# Interface swaps in a minibinder against a DUF3303 protein

A tryptophan on a β-strand is the most distinctive residue of this site on a bacterial DUF3303 domain-containing protein. The site also includes a proline-containing loop and a helix bearing two adjacent arginines. An 86-residue minibinder was varied against this surface, and each mutant was compared with the parent, meaning the best design up to that point. All structures and binding effects were computed rather than measured, and may be mistaken.

Target sequence: MTFLMHWQFKTGYHEQAARRFMSTGAPMPEGCSSWTRYHAPGSVEGWIIVETDDAGVCYEHAAEWAEFLNWTVTPVFPDEQAGALISKVYS

Starting binder sequence: RNYPESSITNLQNAIAYAEEELDGAPGGLEPEMVAFLLDGSRYVLRVAQRILRRLERDPDADPEHIRQLREAIVAVRGVIRRLQAQ

Backbone model:
């Protein structure tokens, strides 16, 4: 299942978050099959696309960074999957 | 991407960051910076070891990923020793 994790710096935590990112590499916890991270310019917000069958991976990562970052985690569906599900609803 | 590849790249970047800070401080690092890099480097070591153990049990694991993690573990242990000597 695919999740879109959206993060943004908490006010006053920009340097701390950036330094922790640099010193740890901020990898996703084990339990996902893939992940890719994108930064908006300046890294003040960003997105991680996570493929996992265990949403707890998303919770764990968000919790590890909760001191520095605000998070929104949303299950997302590509067009083919969304189309199949919508077709079931409006048959 | 692939979980091991993405994680390995990010761990390598963290090691390089700590190495650059050490190399760029001819008079030694401030104690606050030493503590900060030690915490990050110990995290990197723990994660690299966990991934390596998983890949060593996986018959389909990419041998290049195993090699990269072994090298990262050697490198980050070196970083930790340099930080502890500050």
């Amino acid at each position: 299942m695919t999740f879109l994790m959206h993060w943004q710096f908490k006010t006053g935590y920009h340097e701390q978050a950036a330094r922790r990112f640099m010193s740890t590499g901020a990898p996703m916890p084990e339990g996902c099959s893939s992940w890719t991270r994108y930064h908006a310019p300046g890294s003040v917000e960003g997105w991680i696309i996570v493929e996992t069958d265990d949403a707890g991976v998303c919770y764990e990562h968000a919790a590890e960074w909760a001191e520095f970052l605000n998070w929104t985690v949303t299950p997302v569906f590509p067009d083919e999957q969304a189309g199949a599900l919508i077709s079931k609803v409006y048959s | 991407r692939n979980y091991p590849e993405s994680s390995i790249t990010n761990l390598q970047n963290a090691i390089a960051y700590a190495e650059e800070e050490l190399d760029g401080a001819p008079g030694g690092l401030e104690p606050e910076m030493v503590a900060f890099l030690l915490d990050g480097s110990r995290y990197v070591l723990r994660v690299a070891q966990r991934i390596l153990r998983r890949l060593e049990r996986d018959p389909d694991a990419d041998p290049e990923h195993i090699r990269q993690l072994r090298e990262a573990i050697v490198a980050v242990r070196g970083v930790i020793r340099r930080l502890q000597a500050q």

## 1. Y17E

Bearing Y17E, the binder was predicted to bind far less strongly. Y17, on its first helix, had rested against target M22 and S23, whereas the mutant could not be placed reliably. A charged carboxylate was probably a poor substitute for an aromatic ring beside methionine.

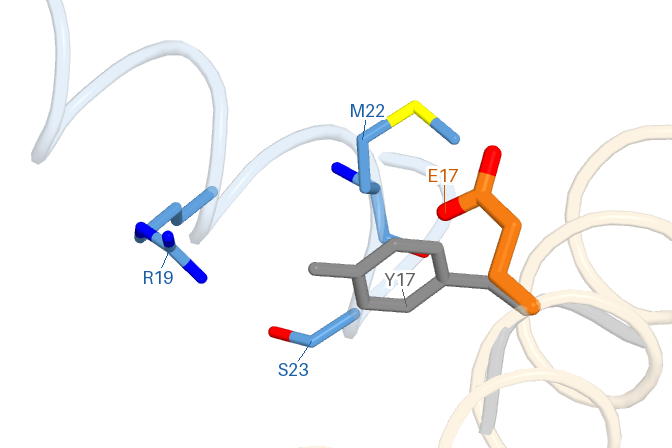
Y17E overlaid on the parent's pose, with the old side chain gray, the new one orange, and target R19, M22 and S23 blue. In every panel, a dashed line is a polar contact in that particular model; the discussion ignores those that don't recur across predictions.

## 2. Y43K

Under Y43K, the modelled interface became weaker. Y43, on the binder's second helix, had lain against target T24, P27 and E64 and hydrogen-bonded to E64. The mutant's position was uncertain. Lysine could in principle pair with the glutamate, but presumably could not replace the ring's broad contact with threonine and proline.

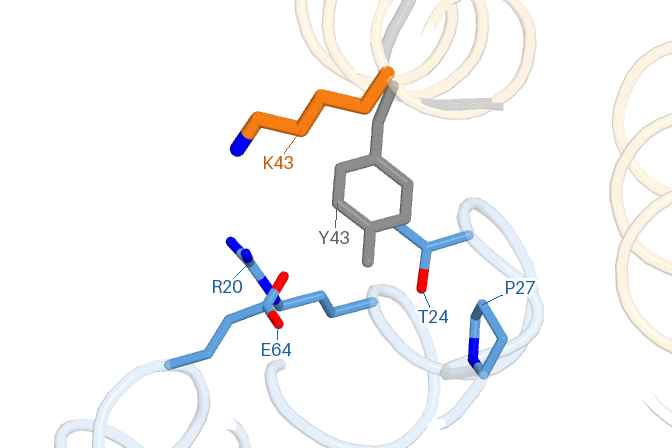
Y43K overlaid on the parent's pose, with target R20, T24, P27 and E64.

## 3. S41N/V44N

As a result of S41N/V44N, much predicted affinity was lost. On the binder's second helix, S41 had grazed target S23 and V44 had sat against target T24. No dependable complex emerged. Burying a polar amide in place of valine may have been costly, although neither swap was tested alone.

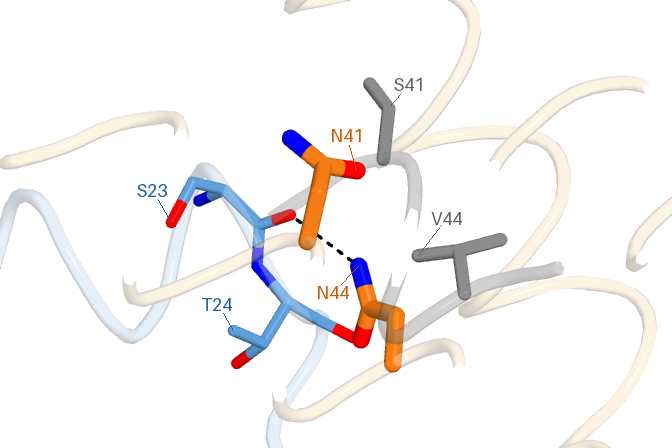
S41N/V44N with target S23 and T24.

## 4. A14T/R54H

As for A14T/R54H, the binder ended up binding far worse in the prediction. Its first-helix A14 had fitted against target S23 and T24, and its second-helix R54 had formed a salt bridge with target E30. The mutant had no clear binding mode. Crowding by the branched threonine, loss of the charge pair, or both could have been responsible.

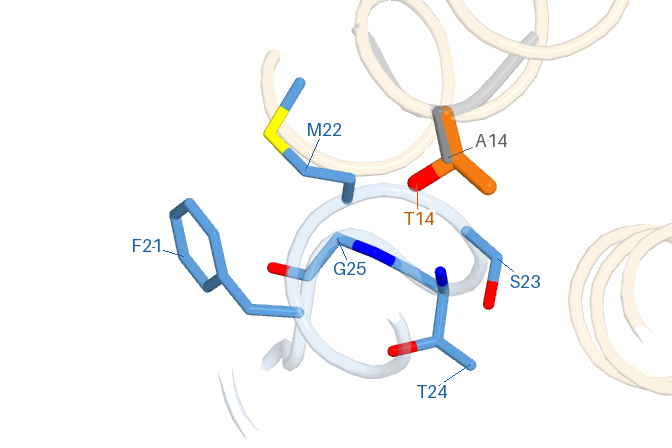
A14T overlaid on the parent's pose, with target F21 through G25.

## 5. S7T/Y17E

For this binder, S7T/Y17E greatly hindered predicted binding. S7, on the first helix, had hydrogen-bonded to target W35, while Y17 had covered target M22 and S23. The new contacts could not be established. Y17E alone had caused a large loss, so this pair revealed little about threonine at position 7.

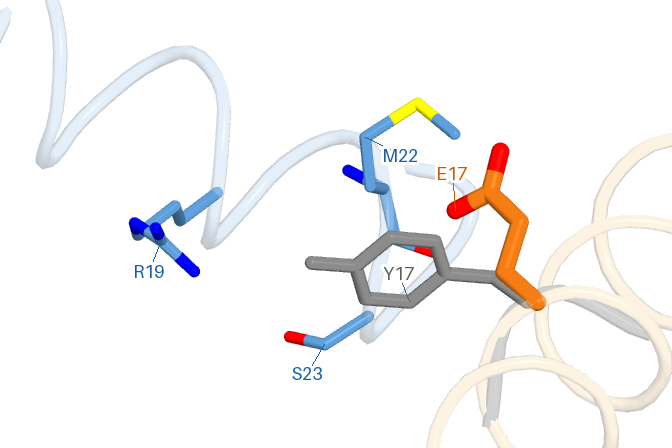
Y17E in the double mutant, overlaid on the parent's pose, with target R19, M22 and S23.

## 6. A14L

Against the parent, the A14L mutant was computed to be far worse. Binder A14 had tucked its methyl group against target S23 and T24, and no convincing arrangement was found with leucine. Because the swap preserved hydrophobic character while adding bulk, lack of room was the likely cause.

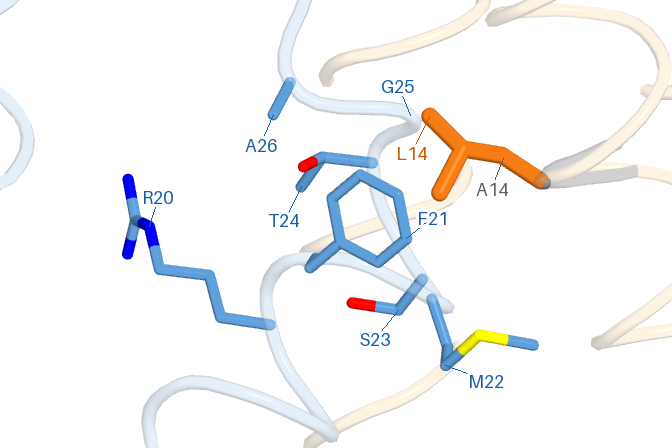
A14L overlaid on the parent's pose, with target R20 through A26.

## 7. R1A/Y17K

Bearing R1A/Y17K, the binder was expected to bind much less strongly. Its terminal R1 had only brushed target S33 and S34, whereas Y17 had made firmer contact with target M22 and S23. The mutant's placement was unresolved. Loss of the ring seemed the likelier cause, but the pair did not separate the two effects.

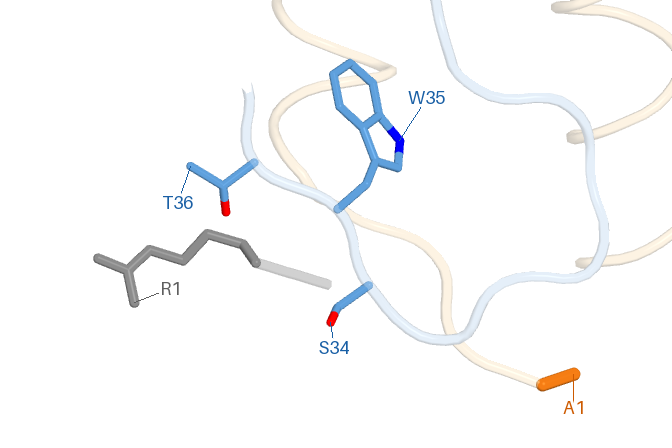
R1A overlaid on the parent's pose, with target S34, W35 and T36.

## 8. G40Y/R54T

Under G40Y/R54T, the predicted interface became far weaker. G40, on the binder's second helix, had lightly touched target S23 and T24, and R54 had paired with target E30. No trustworthy geometry resulted. Tyrosine may not have fitted where glycine approached the target, and threonine could not supply a salt bridge, so either swap could have contributed.

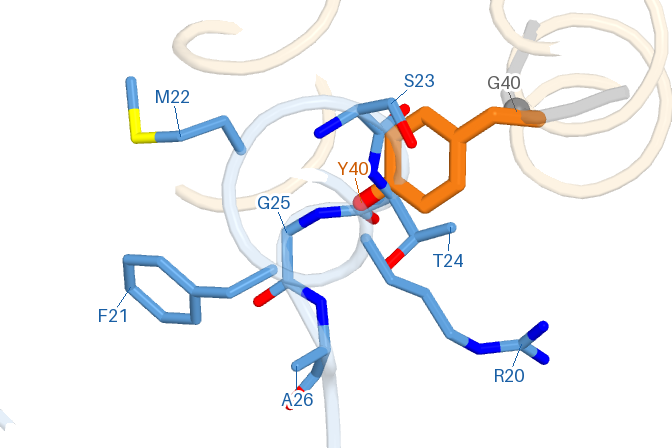
G40Y overlaid on the parent's pose, with target R20 through A26.

## 9. Y17K

As a result of Y17K, computed affinity fell sharply. The tyrosine's contact with target M22 and S23 gave way to an ill-defined complex, so this swap was sufficient for a large loss without R1A. With both charges disfavored, binder position 17 appeared to need the ring's packing surface.

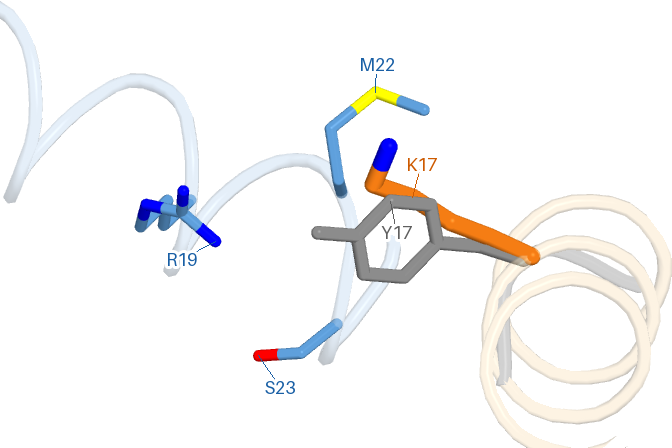
Y17K overlaid on the parent's pose, with target R19, M22 and S23.

## 10. M33R

As for M33R, the modelled binder ended up binding worse. M33, on its second helix, had made only glancing contact with target R19. Repulsion between two arginines was plausible, though the mutant's position was too uncertain to confirm it. The starting design remained the parent.

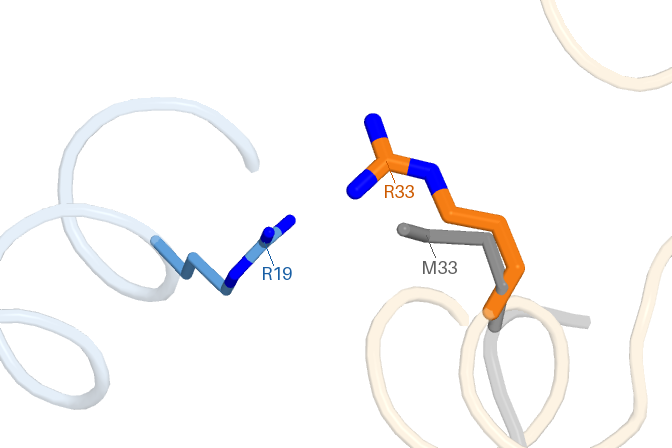
M33R with target R19.

## 11. S7T

For this binder, S7T helped predicted binding, and the mutant became the parent. T7 kept serine's hydrogen bond to target W35 and added contact with target P27. Threonine probably suited this spot because it retained a hydroxyl while offering a methyl group to the proline ring. Elsewhere, binder N10 gained contact with target W35, and binder Y43 reached target R20 and moved its hydrogen bond from target E64 to W65.

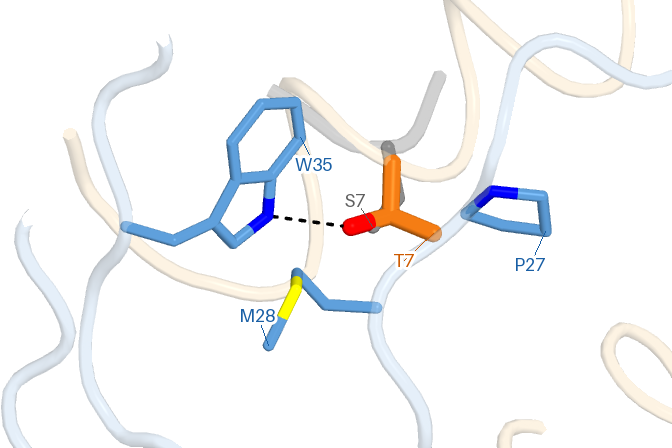
S7T with target P27, M28 and W35.

## 12. T7A/M33R

Against the new parent, T7A/M33R was predicted to be far worse. Alanine removed the hydroxyl that binder T7 had offered target W35 and shortened the side chain beside target P27, while arginine again replaced the methionine near target R19. No reliable complex was obtained. M33R had already been unfavorable alone, leaving the share due to T7A uncertain.

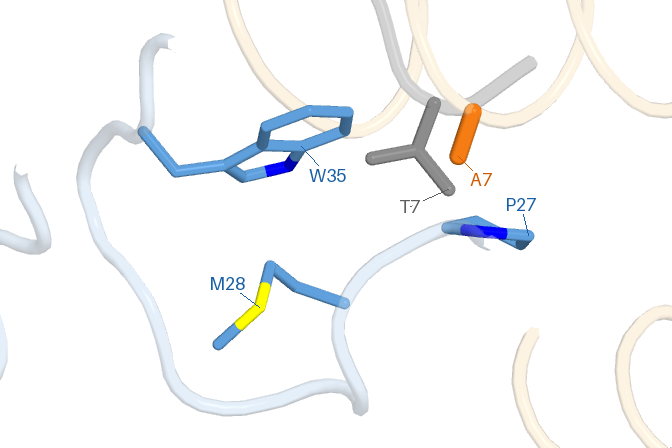
T7A with target P27, M28 and W35.

## 13. V44L

Bearing V44L, the binder was computed to bind far less strongly. Its V44 had pressed against target T24, and the leucine mutant found no well-defined position. Since both side chains are hydrophobic, the loss suggested a need for valine's compact, β-branched shape.

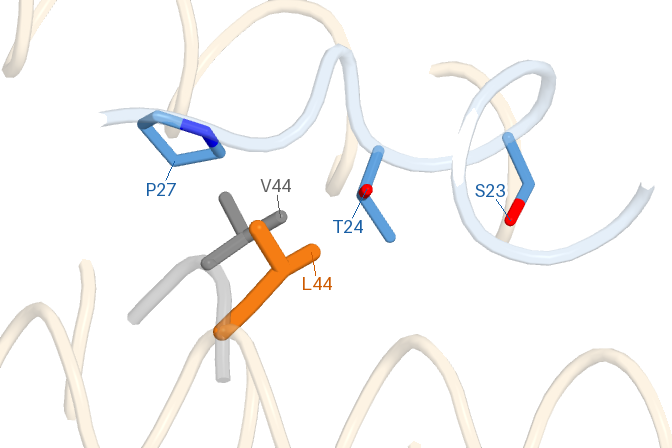
V44L with target S23, T24 and P27.

## 14. F36E

Under F36E, the modelled interface became much stronger, and the swap was carried forward. F36, on the binder's second helix, had lain across target R19, R20 and S23. Glutamate preserved those contacts while adding a salt bridge to R20 and a hydrogen bond to S23. This basic, polar patch was apparently better matched by a carboxylate than by a nonpolar ring.

Elsewhere, binder N10 gained a hydrogen bond to target R37, binder Y43 recovered its hydrogen bond to target E64, and binder R54 formed the salt bridge to target E30 seen at the start. Binder L11, Y17 and Y43 lost contact with target P27, S23 and R20, respectively.

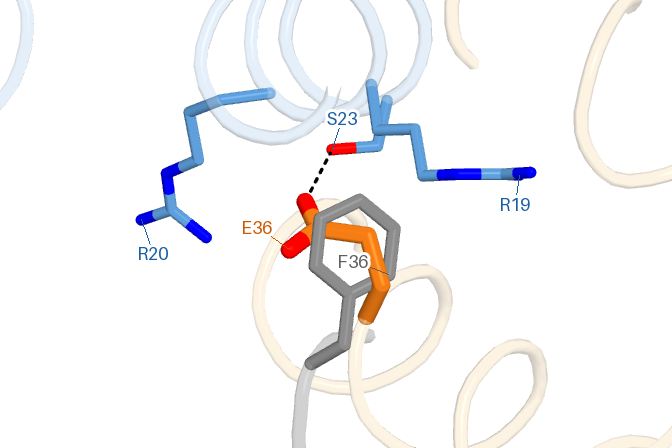
F36E with target R19, R20 and S23.

## 15. R1S

As a result of R1S, predicted affinity was gained, and the mutant became the parent. Binder R1 had skimmed target S33, S34 and W35, and serine stayed only marginally in touch with S33 and S34. These contacts did not explain the improvement.

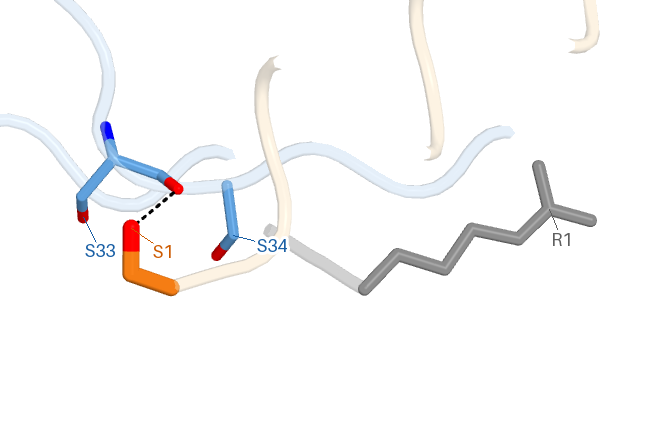
R1S with target S33 and S34, the previous binder overlaid on the mutant's pose.

## 16. Y3V

As for Y3V, the binder ended up with about the same predicted binding, and the parent was retained. Y3, on the first helix, had contacted target M28, P29, E30, C32 and W35 and hydrogen-bonded to the target backbone at M28, E30 and S33. Valine made no persistent contact, and binder N2 lost its backbone hydrogen bond to target S33. However, binder P4 settled against target C32, S34 and W35, which may have compensated. An extensively connected residue was thus replaceable in the model.

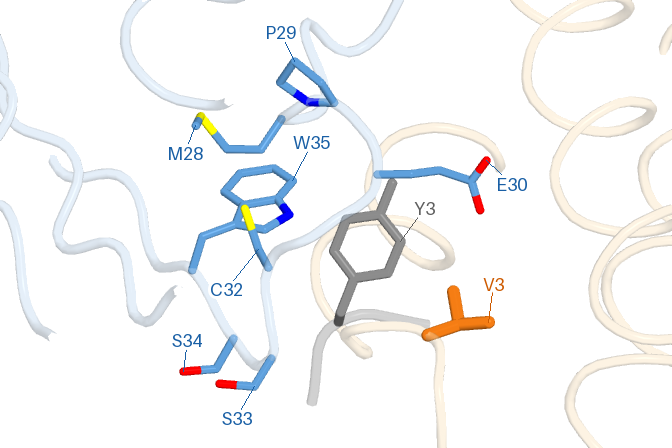
Y3V with target M28, P29, E30 and C32 through W35.

## 17. S6N/N10A

For this binder, S6N/N10A helped computed binding, and both first-helix swaps were kept. N6 maintained serine's contact with target W35 and added a hydrogen bond to its backbone, a bond present in the starting design but absent in the parent. A10 stayed against target G25 and W35 but gave up asparagine's hydrogen bond to target R37. Longer reach at position 6 or a snugger nonpolar fit at position 10 could have helped, but neither was isolated.

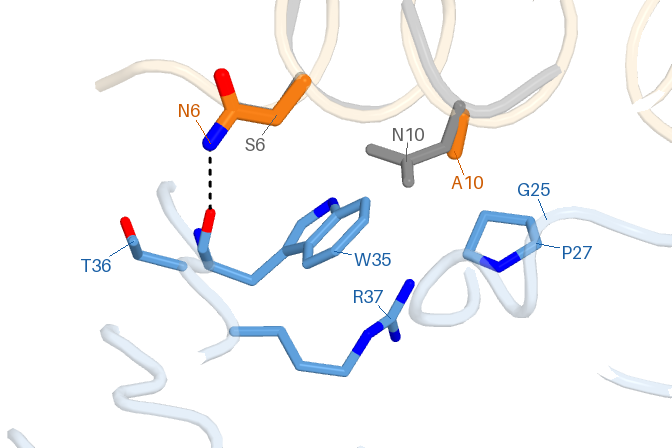
S6N/N10A with target G25, P27, W35, T36 and R37.

## 18. A14Q

Against the parent, A14Q was predicted to be far worse. Binder A14 had nestled against target T24, and the glutamine mutant could not be positioned with confidence. Together with the leucine mutant and the threonine-containing pair, this suggested a size limit regardless of polarity.

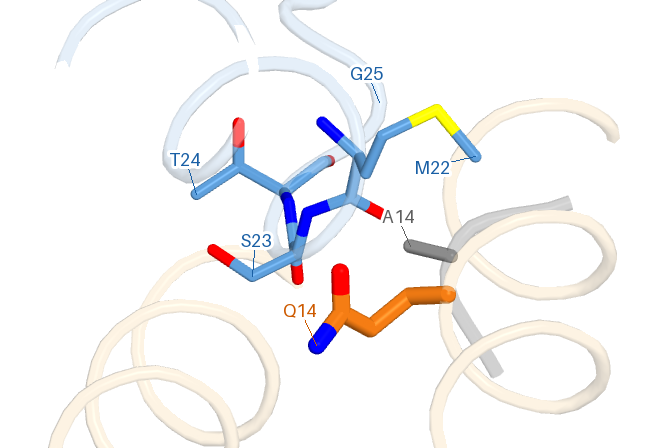
A14Q overlaid on the parent's pose, with target M22 through G25.

## The best design and the target's preferences

The best design was mutant 17, which carried R1S/S6N/S7T/N10A/F36E. It was predicted to bind far better than the starting design, through a confidently modelled interface.

Final binder sequence: SNYPENTITALQNAIAYAEEELDGAPGGLEPEMVAELLDGSRYVLRVAQRILRRLERDPDADPEHIRQLREAIVAVRGVIRRLQAQ

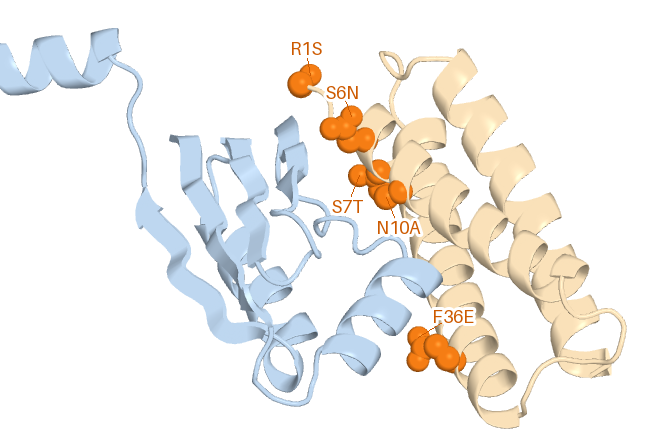
The final complex, with the target pale blue, the binder pale orange, and side chains that differ from the start as orange spheres.

At target R19 and R20, the predictions favored negative charge. Glutamate at binder position 36 gave the only large single-step gain, and binder E32 paired with R19 in the final model, whereas arginine at position 33 was disfavored. Binder R54 supplied the opposite charge to target E30, although its contribution was never isolated.

Around target W35, the predictions favored compact hydrogen-bonding side chains, with threonine at binder position 7 and asparagine at 6, the latter together with alanine at 10. Serine was preferred to arginine at position 1, and position 3 accepted tyrosine or valine.

Along target M22 through P27, they favored tyrosines at binder positions 17 and 43, with alanine at 14 and valine at 44 fitted closely against target T24. Glycine at 40 was also retained, on evidence from a double mutant only. The changes to avoid in this region were charged replacements for either tyrosine and added bulk facing target T24.